Biochemist: What is the target?

Structural biologist: It is a YgaB-like protein from Bacillus, possibly just one domain. The site is mostly helical, mixing hydrophobic and charged side chains, with a short loop. Our binder is a nanobody of 125 residues.

Biochemist: Here is the target sequence: MMLDRFNVLVKEQMKTMEKLLLLQQEIERCQQMEKELKELQDIAGMENLESEMDEMRKKLKEIQKVFEAQTDEVIRTYQEQTGVKL

And the starting nanobody: QVQLVESGGGVVQPGRSLRLSCAASGSISSILVMGWYRQAPGKQRELVASIIVRTGVTNYADSVKGRFTISRDNSKNTMYLQMNSLKPEDTAVYYCYALLRGLDPDIGPIVYLYWGQGTQVTVSS

Here is the predicted structure of the unmutated complex.
């Protein structure tokens, strides 16, 4: 029962890590797109893209907080199962 | 998916007019910016005109100000470029583009940049 819960929590933590990696990749892709728009002097495109990148950075912080909370729960569940203090 | 469908290109004499159209279709969540680039032989691609969809604010290259007008039909996600007083230096392939905001349920906003296939505009006597 506790081992199953631990494995479920770790799996969910790994899914959250995948989301962080995907969002970081999206931010990097948008940074490259912004360079292209700058070279073309597309100011409207750049400003709109930068606004969306700011939203992405806010979302990244939200997901980071979820990951931190999941990490705490994984540690707590491990300690309950084994008696080992981390 | 999103498709941009262009129309209105052709061959005209100097001083005449053309109207380009660009329709966006498919599963669009939000269009941020639409506009036109052009590329003449041996030249770099340049912005011609753009419009911010939410506000209607327009931008034009200096070389087309006063001659070209960008507009849109909000009900159809269609953008137009009215090109008046055409000159030989306007000869180029004209590309419609759109910057779109999508949403992913897991990571939130995603941005897409779509281009059309291009339409040839040729201005010669």
């Amino acid at each position: 029962m506790m081992l199953d819960r631990f494995n479920v929590l770790v799996k969910e933590q790994m899914k959250t890590m995948e989301k962080l990696l995907l969002l970081q990749q999206e931010i990097e892709r948008c940074q490259q797109m912004e360079k292209e728009l700058k070279e073309l002097q597309d100011i409207a495109g750049m400003e709109n893209l930068e606004s969306e990148m700011d939203e992405m950075r806010k979302k990244l912080k939200e997901i980071q907080k979820v990951f931190e909370a999941q990490t705490d729960e994984v540690i707590r569940t491990y300690q309950e199962q084994t008696g080992v203090k981390l | 998916q999103v498709q941009l469908v262009e129309s209105g290109g052709g061959v005209v004499q100097p001083g005449r007019s053309l109207r380009l159209s660009c329709a966006a279709s498919g599963s669009i969540s939000s269009i941020l910016v639409m506009g036109w680039y052009r590329q003449a032989p041996g030249k770099q691609r340049e912005l011609v005109a753009s419009i911010i969809v939410r506000t209607g604010v327009t931008n034009y290259a200096d070389s087309v100000k006063g001659r070209f007008t960008i507009s849109r039909d909000n009900s159809k996600n269609t953008m137009y470029l009215q090109m008046n007083s055409l000159k030989p230096e306007d000869t180029a392939v004209y590309y419609c583009y759109a910057l779109l905001r999508g949403l992913d349920p897991d990571i939130g906003p995603i941005v897409y940049l779509y281009w059309g296939q291009g339409t040839q505009v040729t201005v010669s006597s």

Numbering runs sequentially along each chain, not by an antibody scheme. What kind of evidence do we have?

Structural biologist: Every structure and outcome comes from a prediction model, with no binding measured. Each variant is built on the running best and compared with it.

Biochemist: What do V57S and P109F do to the starting binder?

Structural biologist: V57 in CDR2 has no steady contact, and P109 in CDR3 rests on target E55. Predicted affinity is about unchanged, so neither is kept. S57 makes no steady contact either, while F109 spreads across target E52, E55 and M56. Binder I107 gains target E26, but binder D106 stops packing against target K19, so gains and losses may cancel.

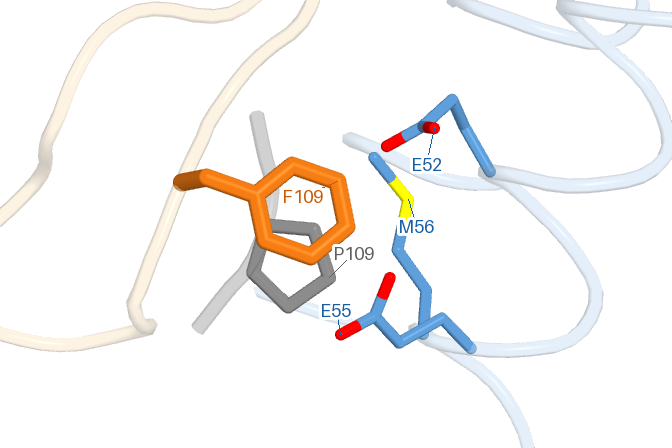
P109F beside target E52, E55 and M56, with the old side chain gray, the new one orange and target residues blue. Here and below, any dashes link polar atoms that lie close in one sampled model; the discussion ignores those that don't recur across predictions.

Biochemist: How about G108I with Y112N, both in CDR3?

Structural biologist: G108 has no lasting contact, and Y112 grazes target R29. This variant is predicted to bind much more weakly. N112 brushes R29 and M33. I108 settles on target L22 and L23, while binder I107 loses both, along with K19. The new isoleucine may displace its neighbor, or the loop may need glycine's flexibility.

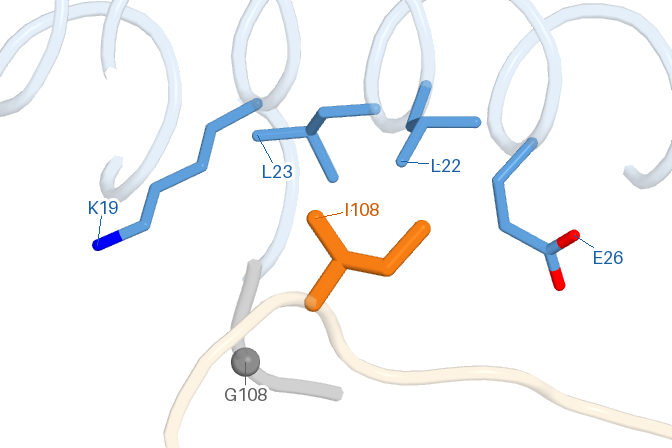
G108I near target K19, L22, L23 and E26.

Biochemist: And R101Y with V111Q?

Structural biologist: In CDR3, R101 forms a salt bridge with target E52. V111 hydrogen-bonds through its backbone to target E26 and R29, and nestles among C30, M33, L49, E52 and M56. Predicted affinity falls sharply, and the model cannot place the binder reliably. Losing a charge pair could explain that, as could putting a polar amide in a largely hydrophobic patch.

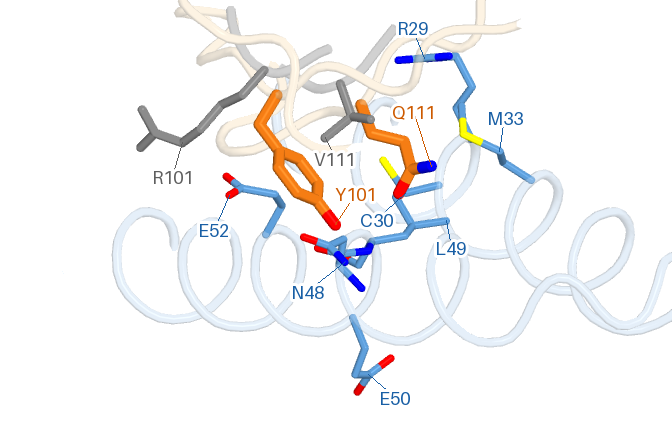
V111Q and R101Y laid onto the earlier pose, near target C30, M33, L49 and E52.

Biochemist: What happens with Y97H and D106W?

Structural biologist: Y97, at the base of CDR3, hydrogen-bonds to target D42, and D106 makes a salt bridge with target K19. The pair is predicted to be very harmful, and the pose becomes uncertain. Histidine may be too short to reach D42, and tryptophan has no charge to offer the lysine.

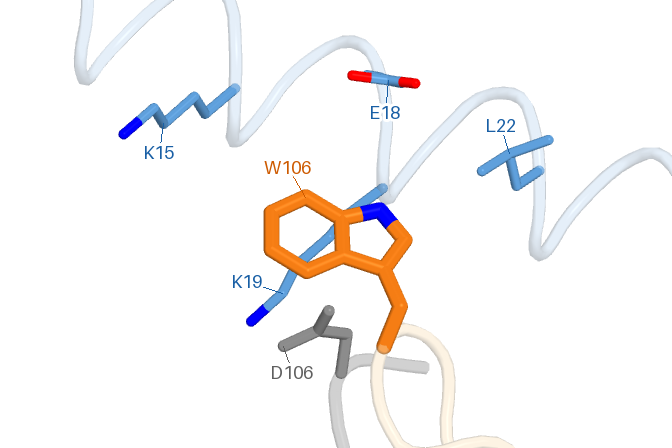
D106W near target K15, E18, K19 and L22.

Biochemist: Suppose the binder takes L32G and R101G.

Structural biologist: L32 in CDR1 lies against target E52, the salt-bridge partner of R101. The result is predicted to bind far more weakly, with no dependable pose. Glycines remove both side chains from that glutamate and probably loosen the loops too.

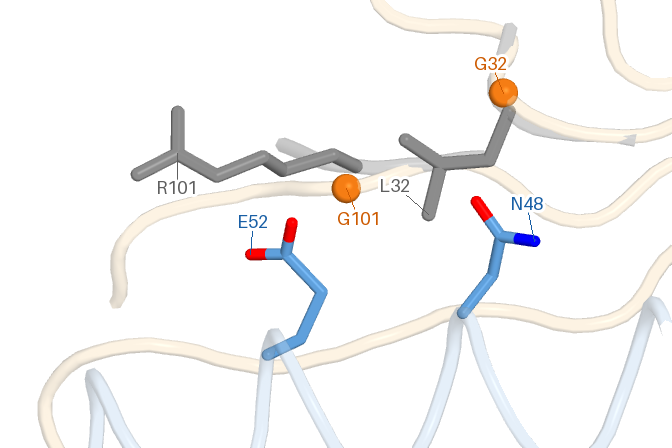
R101G and L32G laid onto the earlier pose, beside target N48 and E52.

Biochemist: What about V33M and Y97R?

Structural biologist: V33 in CDR1 sits against target N48, and Y97 bonds to D42. Together they are predicted to be strongly deleterious, leaving no trustworthy binding geometry. Arginine could in principle pair with aspartate, but these long, flexible side chains may fit poorly here.

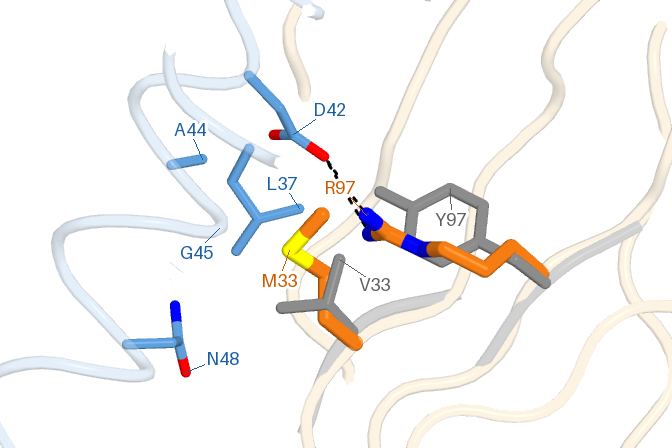
V33M and Y97R near target L37, D42, A44 and N48.

Biochemist: Then I52L with G102S?

Structural biologist: I52 in CDR2 contacts target A44, while G102 in CDR3 holds nothing steadily. Predicted affinity falls. L52 keeps A44 and S102 finds no partner, but binder V111 loses target C30. A subtle shift in CDR3 is possible, though the contacts explain little.

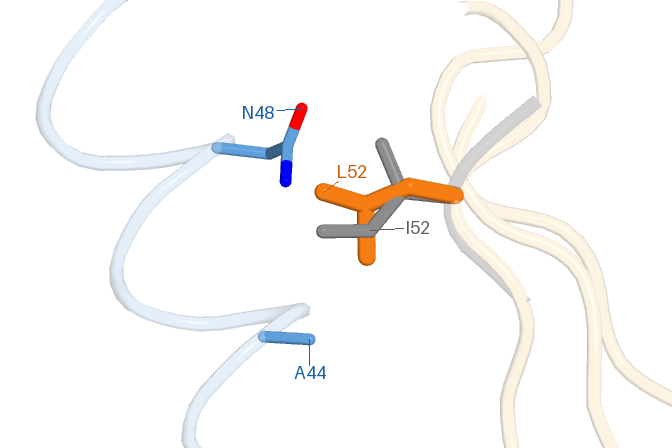
I52L beside target A44 and N48.

Biochemist: How does P109F fare alongside R101N?

Structural biologist: P109 rests on target E55, and R101 pairs with E52. This combination is predicted to bind much more weakly, and its placement is unreliable. Since P109F was tolerated earlier, suspicion falls on the short, neutral asparagine, which cannot reproduce the salt bridge.

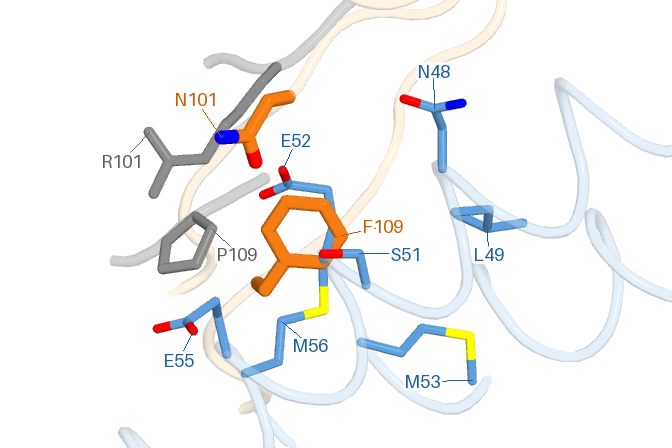
P109F and R101N laid onto the earlier pose, near target N48, E52, E55 and M56.

Biochemist: And Y97D with I110V?

Structural biologist: Y97 bonds to target D42, and I110 in CDR3 leans on target E26. Predicted affinity falls steeply. The binder adopts a different pose, with D97 grazing target M17 and V110 against Q64 and K65. Repulsion between the new aspartate and D42 plausibly disfavors the original arrangement.

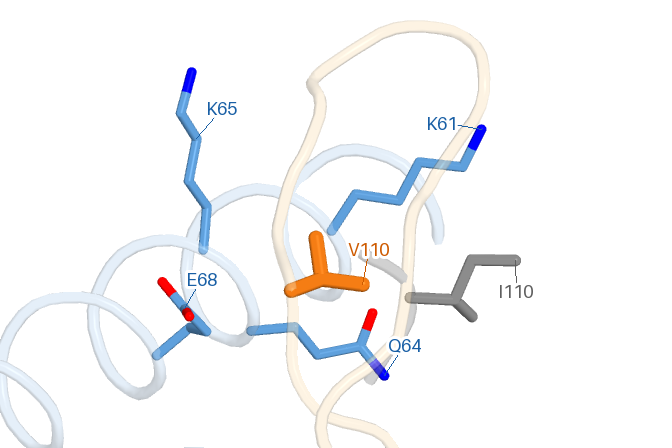
I110V with the old binder laid onto the new pose, near target K61, Q64, K65 and E68.

Biochemist: What do V33L and I110H do?

Structural biologist: V33 touches target N48, and I110 touches E26. These replacements are predicted to be harmful. L33 contacts A44 instead of N48, while H110 stays on E26. Both old residues branch next to the backbone, a shape that may fit better, but the effects cannot be separated.

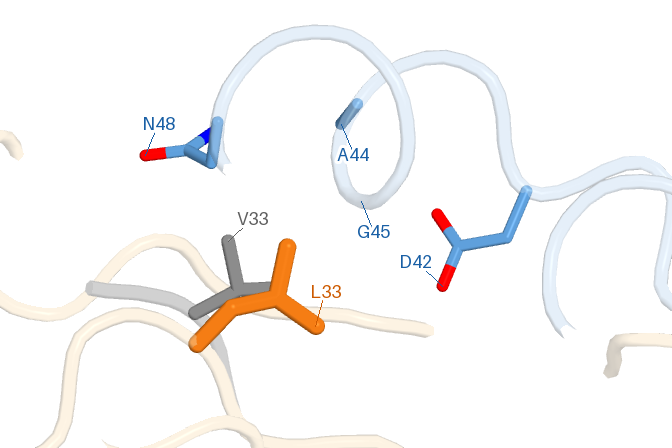
V33L near target D42, A44, G45 and N48.

Biochemist: What about I52T with Y112N?

Structural biologist: I52 lies against target A44, and Y112 only skims R29. This variant is predicted to bind more tightly and becomes the running best, carrying both forward. T52 lightly touches A44 and N48, N112 brushes R29 and M33, and binder V33 gains A44. Smaller polar side chains may let the surfaces settle together, though neither replacement can be credited alone. The result also points to G108I as the likelier problem in the earlier Y112N variant.

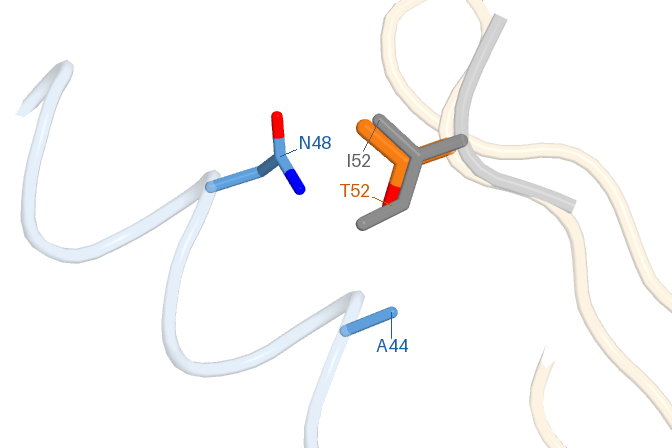
I52T beside target A44 and N48.

Biochemist: On that background, what of L32Y and Y97F?

Structural biologist: L32 now contacts target N48 and E52, and Y97 both touches and hydrogen-bonds to D42. Predicted affinity falls a long way, and no convincing pose emerges. Phenylalanine lacks the hydroxyl for that bond, and tyrosine at 32 may crowd its neighbors.

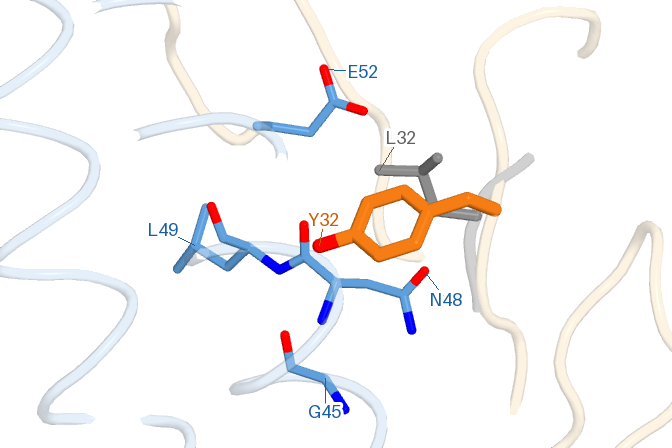
L32Y laid onto the earlier pose, near target G45, N48, L49 and E52.

Biochemist: And L32Y paired with D106W?

Structural biologist: L32 has those same partners, and D106 rests against target K19. The pair is predicted to be highly deleterious. Y32 keeps its contacts and adds a hydrogen bond to E52, W106 meets target K15 and L22, and the backbone of binder I107 bonds to target K59. However, binder R101 loses its E52 salt bridge and V33 loses A44. The tyrosine may compete with the arginine, with the new contacts failing to compensate.

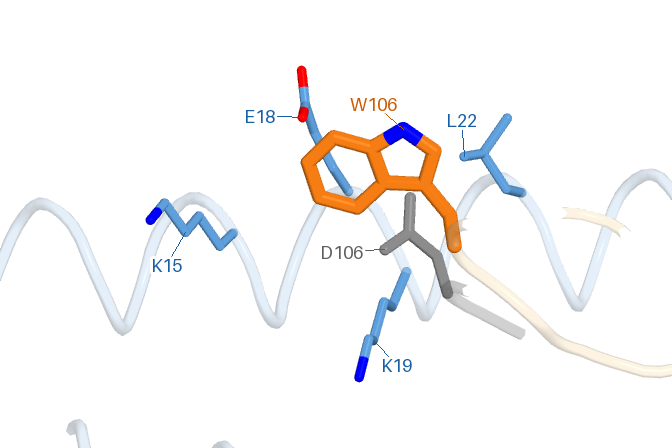
D106W beside target K15, E18, K19 and L22.

Biochemist: How about N59F and P109G?

Structural biologist: Binder N59 in CDR2 grazes target A44, and P109 now only brushes E52 and M56. The variant is predicted to bind more weakly. F59 has no steady partner, and G109 retains just a faint touch on M56. Little contact is lost, so added loop flexibility may be the cost.

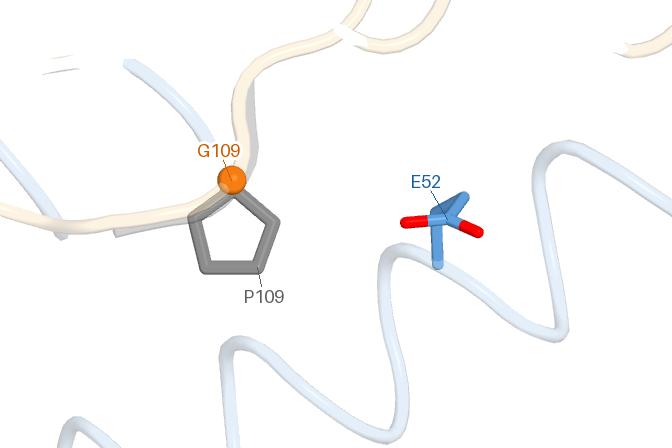
P109G near target E52.

Biochemist: What about T52S with I107L?

Structural biologist: T52 lightly meets target A44 and N48, while I107 covers target K19, L22, L23 and E26. Predicted affinity falls. S52 hydrogen-bonds to N48, but L107 gives up E26 while keeping the rest. Isoleucine's shape may suit that patch better, and the new bond does not rescue the pair.

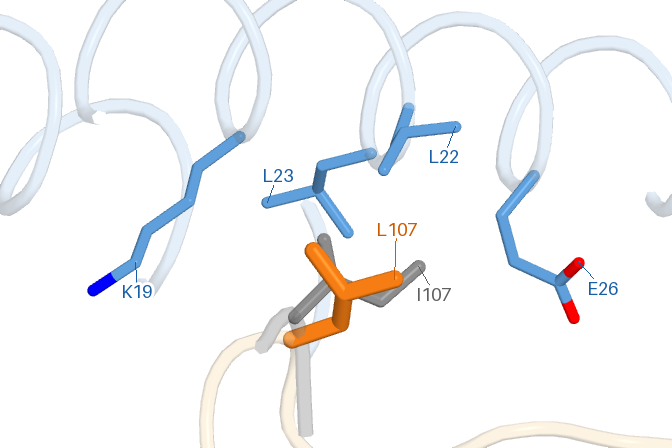
I107L beside target K19, L22, L23 and E26.

Biochemist: And T52R with I110D?

Structural biologist: T52 sits close to target A44 and N48, and I110 lies on E26. This is predicted to be severely harmful, with the binder's position left in doubt. Arginine may be too bulky there, and aspartate would probably be repelled by E26.

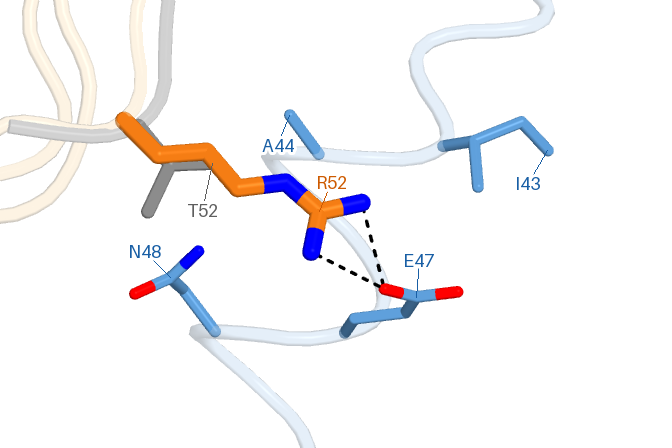
T52R near target I43, A44, E47 and N48.

Biochemist: What do R101F and I107F give?

Structural biologist: R101 pairs with target E52, and I107 covers the patch around L22 and L23. The variant is predicted to bind far more weakly and lacks a credible pose. The salt bridge is again impossible, and a rigid ring may not fit where isoleucine does.

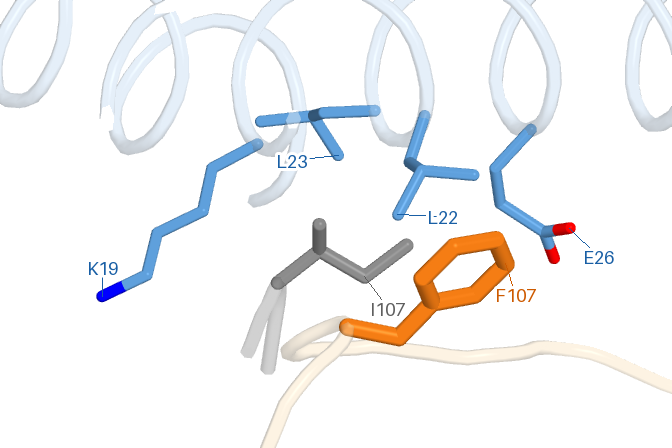
I107F laid onto the earlier pose, near target K19, L22, L23 and E26.

Biochemist: How does Y97F do with D106H?

Structural biologist: Y97 bonds to target D42, and D106 touches K19. Predicted affinity falls heavily. F97 only grazes D42, and H106 moves to L22. Binder I107 gains a backbone bond to target K59 but loses K19, and R101 no longer packs against E52. The missing hydroxyl is a plausible cause, although the histidine may contribute.

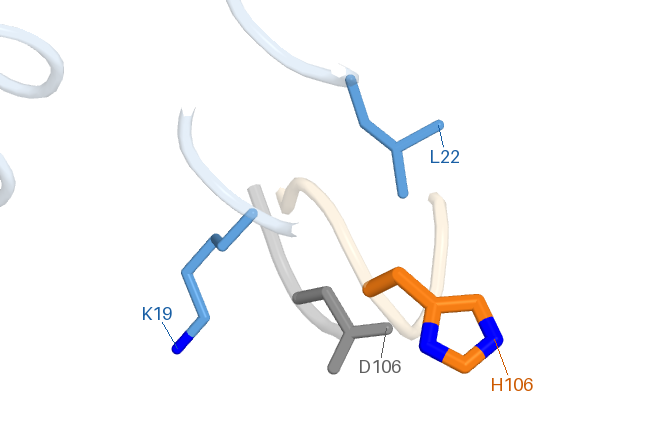
D106H beside target K19 and L22.

Biochemist: And P109F with I110T?

Structural biologist: P109 skims target E52 and M56, and I110 leans on E26. The pair is predicted to be beneficial, and both join the running best. F109 lies across E52, E55 and M56, and T110 keeps E26. Binder D106 shifts to target L22, both it and I107 leave K19, and L32 leaves N48. The ring probably covers the methionine and the glutamates' carbon chains, while threonine offers a more polar neighbor to E26. Since P109F with V57S was neutral, the gain may depend on T110 or the earlier replacements.

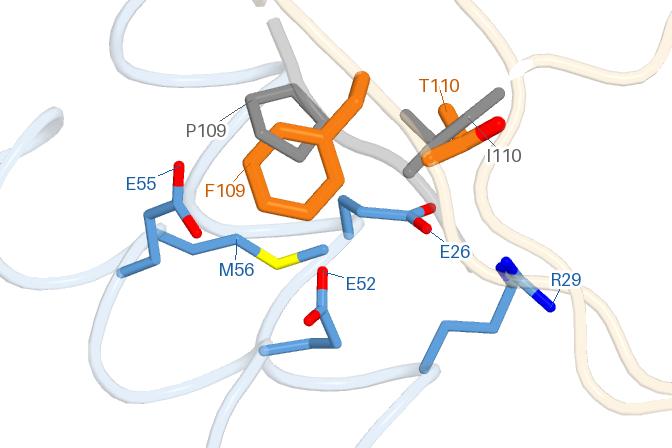
P109F and I110T near target E26, R29, E52, E55 and M56.

Biochemist: Which design is best overall?

Structural biologist: That one, carrying I52T, P109F, I110T and Y112N. It is predicted to bind much more tightly than the start, with a confidently modelled interface: QVQLVESGGGVVQPGRSLRLSCAASGSISSILVMGWYRQAPGKQRELVASITVRTGVTNYADSVKGRFTISRDNSKNTMYLQMNSLKPEDTAVYYCYALLRGLDPDIGFTVNLYWGQGTQVTVSS

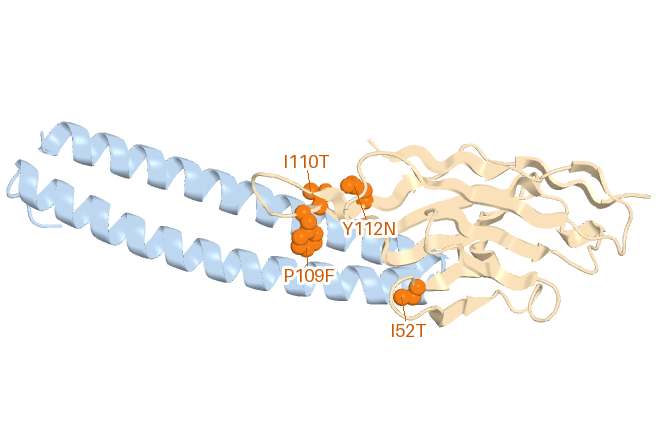
The whole final complex, with the target pale blue, the binder pale orange and side chains that differ from the start as orange spheres.

Biochemist: So what does this target want from a binder?

Structural biologist: The predictions favor an interface led by CDR3. Binder R101 supplies a positive charge to target E52 and E55, and Y97 offers a hydroxyl to D42, as does framework Y37. Every variant replacing R101 or Y97 is predicted to bind far more weakly, though each carries a second change.

Hydrophobic side chains cover the helices: binder I107 on target L22 and L23, F109 on M56, L99 and V111 on L49, and L113 on M33. The backbone of V111 also bonds to E26 and R29. Small polar residues suit the remaining spots, with binder T52 bonding to target N48, N112 bonding to R29, and T110 resting on E26.

With the caveat that all replacements come in pairs, the predictions favor keeping binder L32, V33, D106 and G108. They argue against acids facing target D42 or E26, bulky residues at binder positions 32, 52 and 106 to 108, and new contacts gained at the expense of the R101 salt bridge.